Target, polyketide transferase Af380 from Aspergillus fumigatus: MNREDVEFPTCDGLILRGWLYPGTIRGPAIVMNQGFNTPKEILLPDVAVWFQQQGVTVLLYDNRCIGASDGEPRNDVKPAKLVEDFHDALTFMARHPMVDEDKIILYGYSFSAMTALVAAGLDHRVGAAISVTPIANYDFREKEKNNVMALAMQDRVSTLAGNDPVYIPFVGDDGYNPAGWGNQYNMEQFRAFLGTSFFTNRTTVQSYYHVLAWQPYGAMRLIKGTPVMMVTPAEDTISSPADQRAVFDMIPEPNKEFDLVAGRGHMDVINGEGAEEVLQRQLAFMRKHLDF
Starting binder, an 83-residue three-helix minibinder: RRFTREERDEIYDERDELQFRFMQRFYDELRRHNGRRDGRADGESQRNLFALFDDINRDKYPEFAESLVRQLQQLIRDYFRSR

Here is the predicted structure of the unmutated complex.
């Protein structure tokens, strides 16, 4: 199966870049997006190919400031801008000859699993949303919260004085993440993911300010008329299944499914041995609600 | 080599505190630059920042402390290389 390099503009003047995986004929399409600070090369290409082999056109793009996409400073994450980018990615796909504009699915993994839900609540062009392992709690641990807030303000002062933004490690060898998402997790699994040549293990200090300011829960109430599937690994220690269920329960759309996947963690739910069964359930959901 | 939940929480607390102290000193160094690129000032700041690890290094969980120190040292090198 072939893939194509593509690019599309955002309303605020950036060019985002990604890979288009064309299906066989004009039909359904997935707009697929990556986790926090993670480029398109990691994990998701195999998922994109799998859906392509089922006849679905897939766009897998780099978030602003990440990988091949425009945006400065590099590796700076602004959740609200990622939601806006989903709308512009959808517009690109809706105009593509291989895409039936009535059958576009937003597909988000980890951090973008939540931004995809927010976008789905705000954009009636979204035919369905697949939310895989959403980050469902944005409260830092109390000690970390106070430290991150102080550092973020110092970084803003320094930047206004003309200095470059300062970076800190995103994930430690111990699985530590300043946002609390990766603490206590299997180090061998993190090292396997971190060992790829495409991952840059740093983010701006300001990214954590934007995460603290990010309050997506109110938008869950806007999801009506759009089917939603949430795929939750039962052993997720980065984003607890209980927190994910709590977000799912906020969604008023009756055409929603909660897929609790036994024996899987945050980073192995859609890849490796047994992943095909999980992906088949996602495809079945899409076929059911989008009639293809 | 598995740690208990309590041990991992303690490791994370100590790691966060070390990183916080380092980053505060980093911003103190940058205040002297006032946004100006200056190779001599850049070199002085790098030496000052690398010296902090002599005082911040912790022995209780040395494997994790050394890992964080290596990551922070690389951030210093990257920051001043990109200027």
């Amino acid at each position: 199966m072939n893939r194509e390099d593509v690019e599309f503009p955002t309303c605020d003047g950036l060019i985002l870049r990604g890979w288009l995986y064309p299906g066989t004929i004009r039909g359904p399409a997935i707009v697929m997006n990556q986790g926090f600070n993670t480029p398109k090369e990691i994990l998701l290409p195999d998922v994109a190919v799998w859906f392509q082999q089922q006849g679905v056109t897939v766009l897998l793009y780099d978030n602003r400031c990440i990988g091949a996409s425009d945006g400065e400073p590099r590796n700076d994450v602004k959740p609200a801008k990622l939601v806006e980018d989903f709308h512009d990615a959808l517009t690109f796909m809706a105009r593509h000859p291989m895409v039936d504009e009535d059958k576009i699915i937003l597909y988000g993994y980890s951090f973008s699993a939540m931004t995809a839900l927010v976008a789905a609540g705000l954009d009636h062009r979204v035919g369905a949303a697949i939310s895989v392992t959403p980050i469902a709690n944005y409260d830092f641990r109390e000690k970390e919260k106070n430290n991150v807030m102080a550092l973020a303000m110092q970084d803003r002062v320094s930047t206004l004085a003309g200095n470059d933004p300062v970076y800190i490690p995103f994930v430690g060898d111990d699985g530590y993440n300043p946002a609390g998402w990766g603490n206590q997790y299997n180090m061998e699994q993190f090292r396997a993911f971190l060992g790829t040549s495409f991952f840059t293990n740093r983010t701006t200090v300001q990214s954590y300010y934007h995460v603290l300011a990010w309050q997506p829960y109110g938008a869950m109430r806007l999801i009506k008329g759009t089917p939603v599937m949430m795929v939750t690994p039962a052993e997720d220690t980065i984003s607890s299944p209980a927190d994910q269920r709590a977000v799912f329960d906020m969604i008023p759309e009756p055409n929603k499914e909660f897929d609790l996947v036994a024996g899987r963690g945050h980073m192995d739910v859609i890849n490796g041995e047994g992943a095909e069964e999980v992906l088949q359930r996602q495809l079945a959901f899409m076929r059911k609600h989008l009639d293809f | 080599r598995r740690f208990t939940r309590e041990e991992r929480d303690e490791i994370y607390d100590e790691r966060d505190e070390l990183q916080f102290r380092f980053m505060q000193r980093f911003y103190d160094e940058l205040r002297r630059h006032n946004g100006r690129r200056d190779g001599r000032a850049d070199g002085e700041s790098q030496r000052n920042l690398f010296a902090l690890f002599d005082d911040i290094n912790r022995d209780k969980y040395p494997e994790f402390a050394e890992s964080l120190v290596r990551q922070l040292q690389q951030l210093i090198r990257d920051y001043f290389r990109s200027r």

The binder covers a groove-like stretch of the target formed by the helix from Lys143 to Ala161, the strand and loop residues from Gly162 to Tyr176, a short loop around Gln184, and Arg202. Two of its helices make the contacts. On helix 1, the binder's Tyr12, Asp13, Arg15 and Asp16 face a polar, charged region that includes the target's Arg141, Lys143, Glu144 and Asp174, while Phe20, Met23, Phe26 and Tyr27 lie against a greasier one around the target's Ala150, Leu151 and Val166. On helix 3, Ser67 and Arg70 meet the target's Asp173, Gln71 and Leu75 lie on its Pro169, and Asp78 pairs with its Arg202. Helix 2 has no listed contact with the target. Structures and binding effects here are all computational predictions; no experimental measurement informs them.

The first round tests Phe26→Tyr. Phe26 sits on helix 1 of the binder, its ring against the target's Val166. Should Phe26→Tyr be made, recognition of the target is predicted to continue essentially unaltered, so the parent stays as it is. Tyr26 still rests on Val166. Elsewhere, the backbone hydrogen bonds from the binder's Leu30 and Gly35 to the target's Asn163 are no longer seen, nor is the one from Ser67 to Asp173, though Leu30 now packs on Asn163. Tyrosine keeps the aromatic ring of phenylalanine, which probably explains why so little changes at this position.

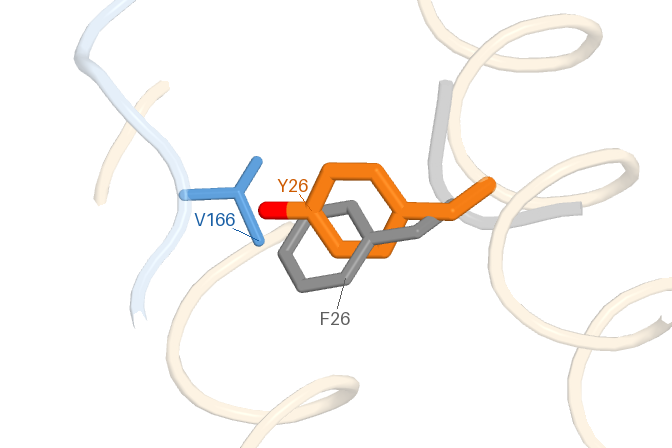
Phe26→Tyr in close-up, with the old side chain in gray, the new one in orange and the target's Val166 in blue. Dashes in these pictures mark polar contacts in a single prediction; a bond that most other predictions lack is treated as absent in the text.

The next round tests Arg8→Trp, near the start of helix 1. Arg8 has no steady contact with the target. Versus the parent, the Arg8→Trp variant is probably the stronger binder, and it becomes the new parent. Trp8 packs on the target's Asp174 and Gln184, where the arginine held onto nothing. The likely reason is size: a broad aromatic side chain offers a surface that can cover these two residues.

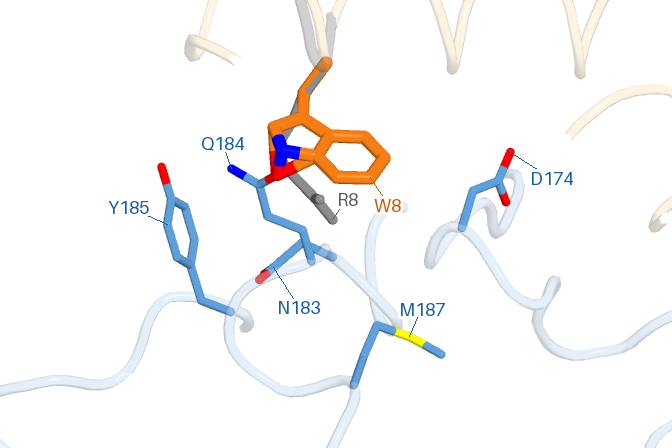
Arg8→Trp in close-up, with the target's Asp174, Asn183, Gln184, Tyr185 and Met187.

Two mutations on helix 1 come together in the following round, Tyr12→Ser and Glu17→Leu. In the parent, Tyr12 packs on the target's Asp174, Gly175 and Tyr176, and its side chain hydrogen-bonds to the backbone of Asp174 and Gln184. Glu17 only grazes the target's Lys143. The binder with Tyr12→Ser and Glu17→Leu should bind the target far less avidly than the parent, which is kept. The prediction no longer settles on a dependable placement for the binder, so there are no new contacts to read. Serine is too small to replace the packing of a tyrosine, and leucine cannot pair with a lysine; either loss could contribute, and the round does not separate them.

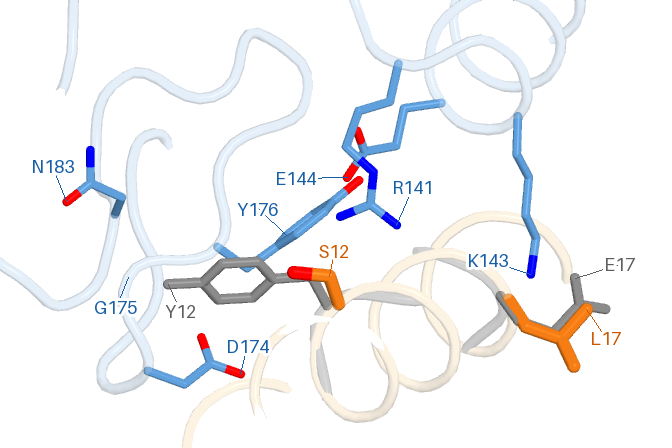
Tyr12→Ser and Glu17→Leu, laid onto the parent's pose, with the target's Arg141, Lys143, Glu144, Asp174, Gly175, Tyr176 and Asn183.

Another pair on helix 1 follows, Trp8→Tyr and Met23→Ser. Trp8 packs on the target's Asp174 and Gln184, and Met23 on its Leu151, Val166 and Ile168. With Trp8→Tyr and Met23→Ser introduced, the predicted affinity of the binder for the target falls sharply, and the parent is retained. Again no reliable placement emerges. Met23 faces three hydrophobic residues, and a small, polar serine is probably a poor substitute there. How much the smaller ring at position 8 adds to the loss cannot be told from this pair.

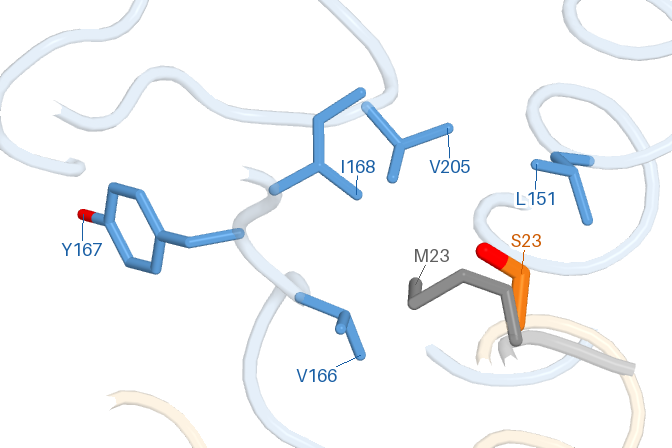
Met23→Ser, laid onto the parent's pose, with the target's Leu151, Val166, Tyr167, Ile168 and Val205.

The next round joins Gln19→Leu on helix 1 with Leu72→Phe on helix 3. Both positions lie at the margin of the contact: Gln19 lightly touches the target's Ile168, Pro169, Tyr176 and Pro178, and Leu72 lightly touches Pro169. Should Gln19→Leu and Leu72→Phe be made together, recognition of the target will, by prediction, deteriorate, and the parent stands. Yet the new side chains reach more firmly than the old ones, Leu19 packing on Ile168 and Pro178, and Phe72 on Ile168 and Pro169. Meanwhile, the binder's Met23 loses its packing on Ile168, and Tyr12 its hydrogen bond to the backbone of Gln184. Possibly the added bulk displaces better contacts nearby, though which mutation is responsible stays open.

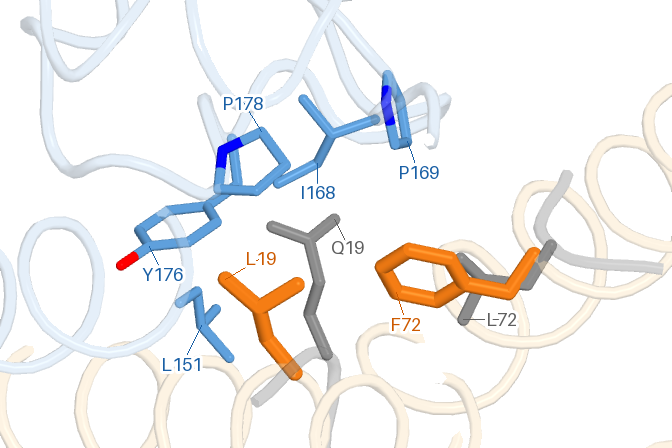
Gln19→Leu and Leu72→Phe in close-up, with the target's Leu151, Ile168, Pro169, Tyr176 and Pro178.

Gln71→Glu is next, on helix 3, where Gln71 packs on the target's Pro169. Versus the parent, the Gln71→Glu variant is probably an equally good binder, and the parent does not change. Glu71 keeps the packing on Pro169 and gains a side-chain hydrogen bond to the backbone of Asp173. It also brings a negative charge close to the target's Asp173 and Asp174, and Leu75 gives up its packing on Pro169. The new bond and the like charges plausibly offset each other.

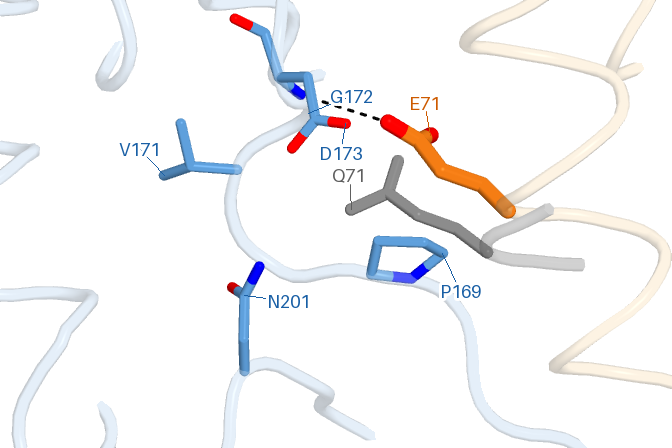
Gln71→Glu in close-up, with the target's Pro169, Val171, Gly172, Asp173 and Asn201.

Arg2→Glu changes a residue in the loop ahead of helix 1, one with no steady contact with the target. The binder with Arg2→Glu should bind the target far less avidly than the parent, which is carried on. No dependable placement is predicted. The mutation reverses a charge, but the contacts give no explanation for so large an effect at a residue that touches nothing.

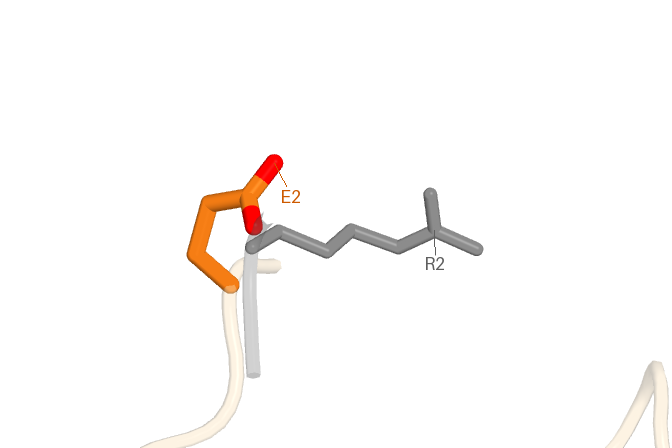
Arg2→Glu, laid onto the parent's pose; no target residue is close enough to be drawn.

Phe20→Asp moves to the middle of helix 1, where Phe20 packs on the target's Asn147, Ala150 and Leu151. With Phe20→Asp introduced, the predicted affinity of the binder for the target falls steeply, and the parent remains. The binder loses its reliable placement. Aspartate is smaller and charged, and it probably cannot replace an aromatic ring resting on alanine and leucine.

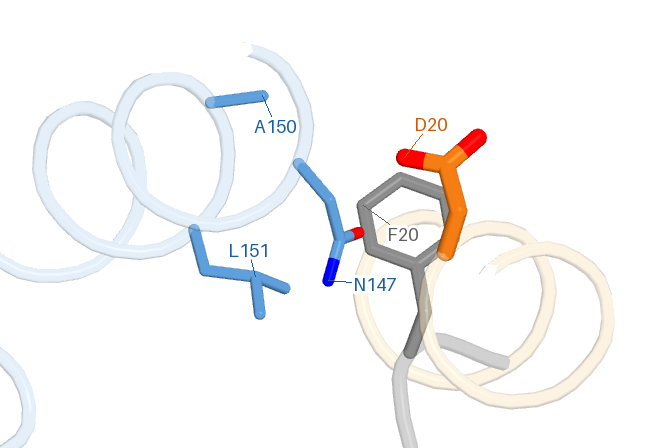
Phe20→Asp in close-up, with the target's Asn147, Ala150 and Leu151.

The following round pairs Tyr27→Phe on helix 1 with Phe53→Leu on helix 2. Tyr27 packs on the target's Gln154, Asp155, Ser158 and Val166 and hydrogen-bonds to Asp155; Phe53 has no steady contact with the target. Should Tyr27→Phe and Phe53→Leu be made, recognition of the target is predicted to improve, and the pair enters the parent. Phe27 keeps all the packing of the tyrosine and adds Leu151, while the hydrogen bond to Asp155 goes. Met23 and Phe26 no longer pack on Val166, and Leu53 still touches nothing on the target. The extra hydrophobic contact may outweigh the lost hydrogen bond, but the gain belongs to the pair, and neither mutation can claim it alone.

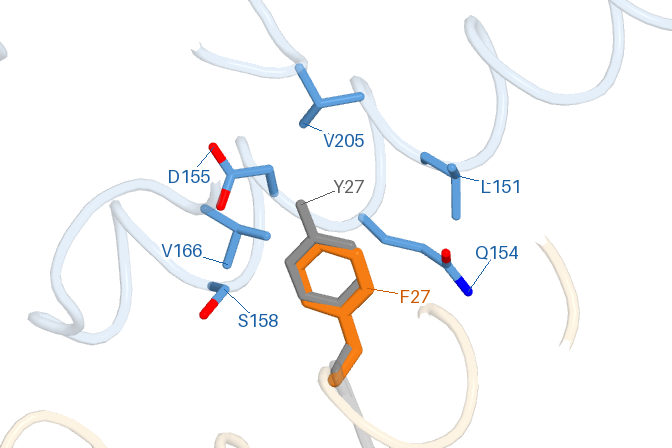
Tyr27→Phe in close-up, with the target's Leu151, Gln154, Asp155, Ser158, Val166 and Val205.

Gln71→Glu is now tried in the new parent. Here Gln71 packs on the target's Pro169, and its side chain also hydrogen-bonds to the backbone of Val171. Versus the parent, the Gln71→Glu variant is probably an equally good binder, and the parent is left unchanged. Glu71 stays on Pro169 and exchanges the bond to Val171 for one to the backbone of Asp173, again with its negative charge near that aspartate. One polar bond replaces another, which fits the even result.

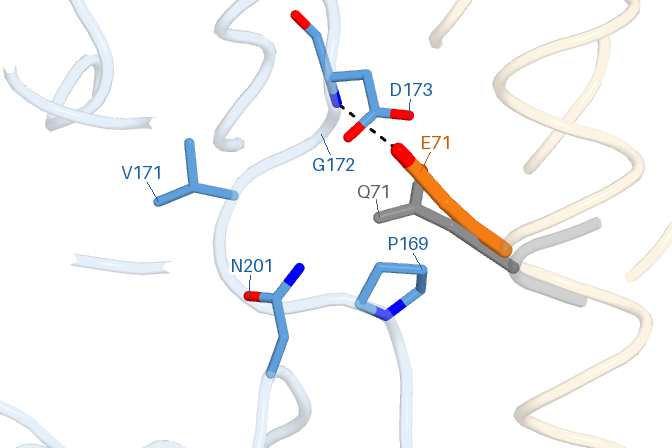
Gln71→Glu in the newer parent, with the target's Pro169, Val171, Gly172, Asp173 and Asn201.

Gly43→Ala falls on helix 2, away from the target, and Gly43 makes no steady contact with it. The binder with Gly43→Ala should bind the target more avidly than the parent, and the mutation is carried forward. Ala43 does not touch the target either. At the interface, Tyr12 gains a side-chain hydrogen bond to the backbone of Gly175 and gives up its packing on Asp174. Alanine favors a helix more than glycine does, so a steadier binder is a reasonable, though unproven, explanation.

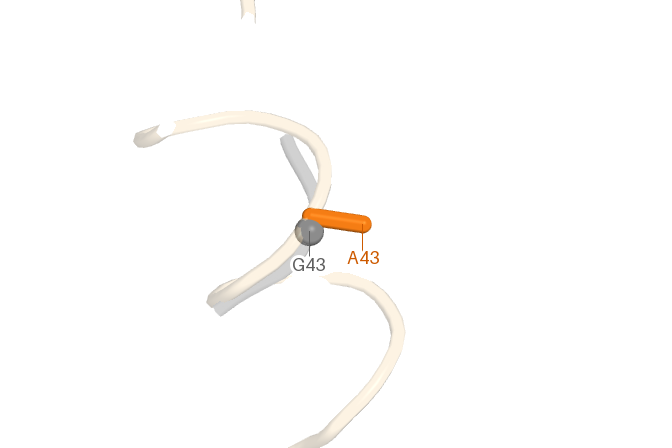
Gly43→Ala in close-up; no target residue is close enough to be drawn.

Leu30→Tyr concerns the far end of helix 1, where the backbone of Leu30 hydrogen-bonds to the target's Asn163. With Leu30→Tyr introduced, the predicted affinity of the binder for the target falls greatly, and the parent holds its place. No trustworthy placement results. Tyrosine is larger and more polar than leucine and may not fit here, but the only listed contact is made by the backbone, so the contacts do not settle the cause.

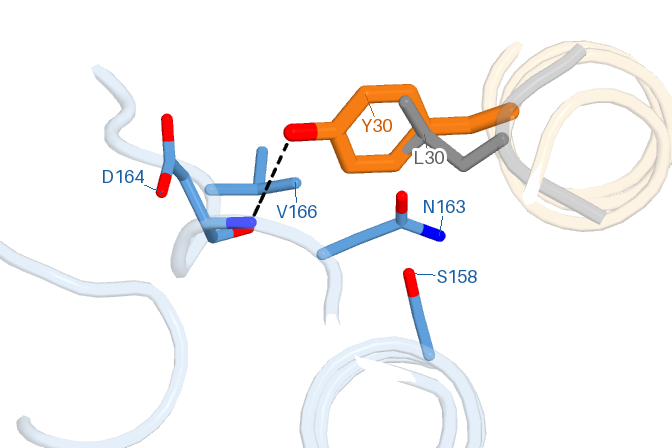
Leu30→Tyr in close-up, with the target's Ser158, Asn163, Asp164 and Val166.

Phe27→Trp and Leu30→Asn, both on helix 1, are then combined. Phe27 packs on the target's Leu151, Gln154, Asp155, Ser158 and Val166, and Leu30 provides the backbone hydrogen bond to Asn163. Should Phe27→Trp and Leu30→Asn be made, recognition of the target will, by prediction, deteriorate severely, and the parent is kept. The placement is lost once more. Tryptophan may be too large for the space phenylalanine fills, and asparagine gives up the hydrophobic character of leucine; the two effects cannot be told apart.

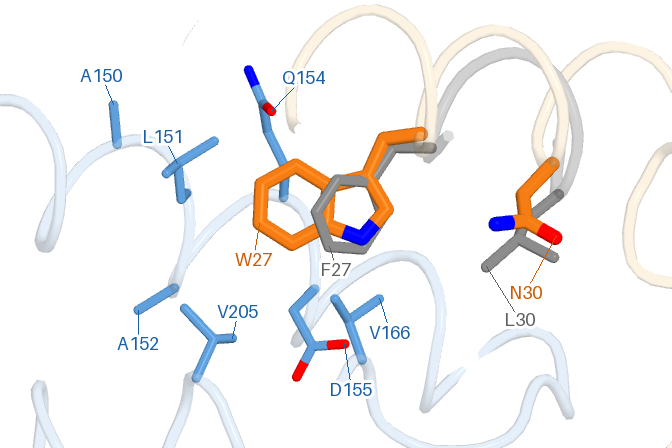
Phe27→Trp and Leu30→Asn in close-up, with the target's Ala150, Leu151, Ala152, Gln154, Asp155, Val166 and Val205.

Gln71→Val returns to helix 3, where Gln71 packs on the target's Pro169 and its side chain hydrogen-bonds to the backbone of Val171. Versus the parent, the Gln71→Val variant is probably a much weaker binder, and it is set aside. Val71 still packs on Pro169 but makes no hydrogen bond. Arg70 gains a salt bridge with Asp173, while Trp8 loses its packing on Gln184, Ile11 its packing on Asp174, and Tyr12 its bond to the backbone of Gly175. Valine's side chain cannot hydrogen-bond, whereas glutamine and glutamate both can, and this probably accounts for part of the drop.

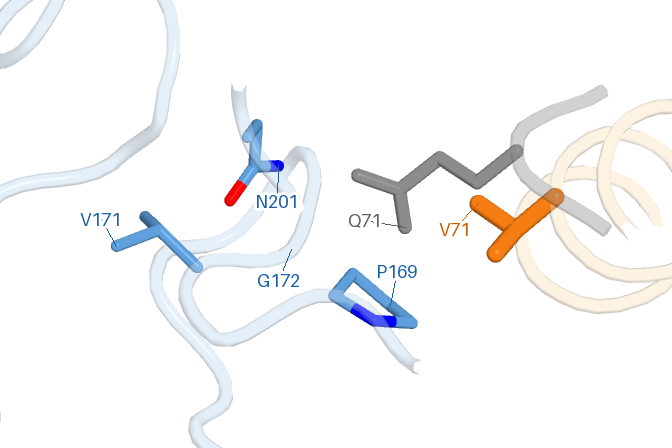
Gln71→Val in close-up, with the target's Pro169, Val171, Gly172 and Asn201.

Asp16→Leu addresses the polar part of helix 1. Asp16 packs on the target's Glu144, Asn147 and Tyr176 and hydrogen-bonds to Asn147 and Tyr176. The binder with Asp16→Leu should bind the target far less avidly than the parent, which stays in place. Leu16 packs on Glu144 alone. The same three contacts of Trp8, Ile11 and Tyr12 disappear as with Val71, and the Arg70 salt bridge again appears without rescuing the design. Leucine cannot make the hydrogen bonds of aspartate, a likely reason for the loss.

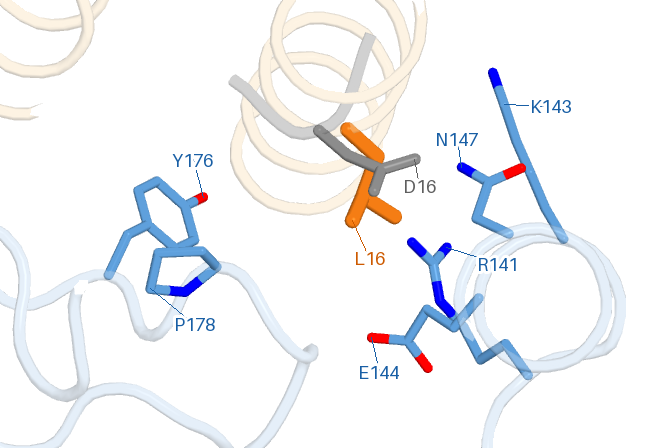
Asp16→Leu in close-up, with the target's Arg141, Lys143, Glu144, Asn147, Tyr176 and Pro178.

Arg5→Leu lies near the start of helix 1, where Arg5 makes only slight contact with the target's Tyr185. With Arg5→Leu introduced, the predicted affinity of the binder for the target holds steady, and the parent is unchanged. Leu5 lightly touches Gln184 and Tyr185. Tyr12 loses its bond to the backbone of Gly175, and Asp16 comes close to the like-charged Glu144. The slight contact before and after suggests that this position carries little of the binding.

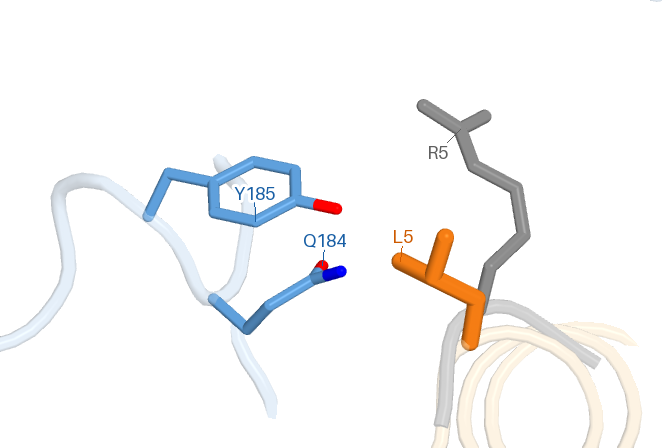
Arg5→Leu in close-up, with the target's Gln184 and Tyr185.

Gln24→Leu alters another marginal residue of helix 1, which lightly touches the target's Leu151 and Gln154. Should Gln24→Leu be made, recognition of the target is predicted to deteriorate, and the parent stays. Leu24 touches the same two residues just as lightly, so its own contacts do not explain the decline. Elsewhere, Ile11 loses its packing on Asp174, Leu75 its packing on Pro169, and Tyr12 its bond to the backbone of Gly175, while Arg70 gains a salt bridge with Asp173.

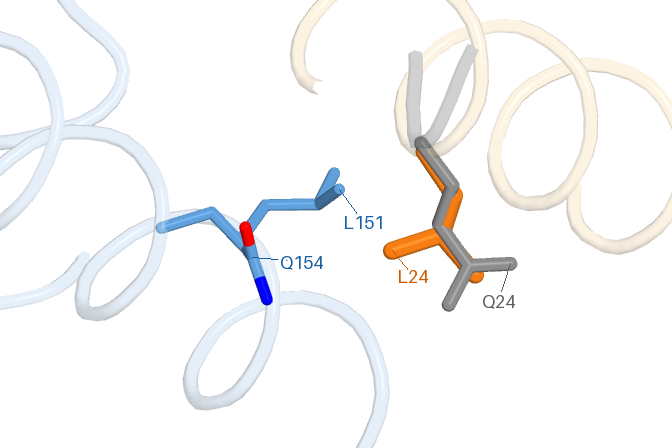
Gln24→Leu in close-up, with the target's Leu151 and Gln154.

The best design overall is therefore the parent carrying Arg8→Trp, Tyr27→Phe, Phe53→Leu and Gly43→Ala, predicted to bind far better than the starting binder.

Final binder: RRFTREEWDEIYDERDELQFRFMQRFFDELRRHNGRRDGRADAESQRNLFALLDDINRDKYPEFAESLVRQLQQLIRDYFRSR

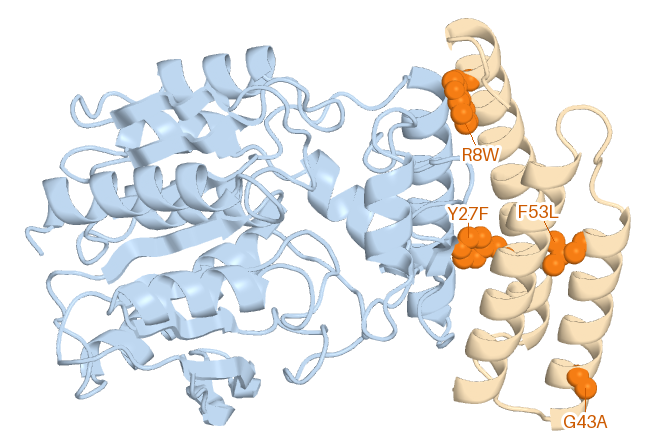
The whole final complex, with the target in pale blue, the binder in pale orange and the side chains that differ from the start as orange spheres.

The predictions favor a binder that matches this target's mixed surface residue by residue. Along the middle of helix 1, they favor hydrophobic side chains against the target's Ala150, Leu151 and Val166: an aromatic ring at position 20, where a charge fares very badly, and phenylalanine at 27, though its benefit was seen only alongside Phe53→Leu. Methionine at 23 and leucine at 30 are best left alone, although serine at 23 was tried only with a second mutation. Position 26 accepts either phenylalanine or tyrosine.

Toward the start of helix 1 the needs change. Tryptophan at 8 covers the target's Asp174 and Gln184, tyrosine at 12 combines packing with hydrogen bonds, and aspartate at 16 bonds to Asn147 and Tyr176. On helix 3, position 71 wants a side chain that can hydrogen-bond, glutamine or glutamate, rather than valine. The final design also keeps charge pairs that were not tested singly: the binder's Asp13 with Arg141, Glu17 with Lys143, Arg15 with Asp174, and Asp78 with Arg202.

What the predictions advise against is greasy replacement of polar residues on the assumption that more hydrophobic surface helps. Leucine costs a great deal at 16 and something at 24, makes no difference at 5, and is part of a losing pair at 19. Residues away from the target deserve care too: Gly43→Ala helps and Arg2→Glu hurts badly, with neither touching the target.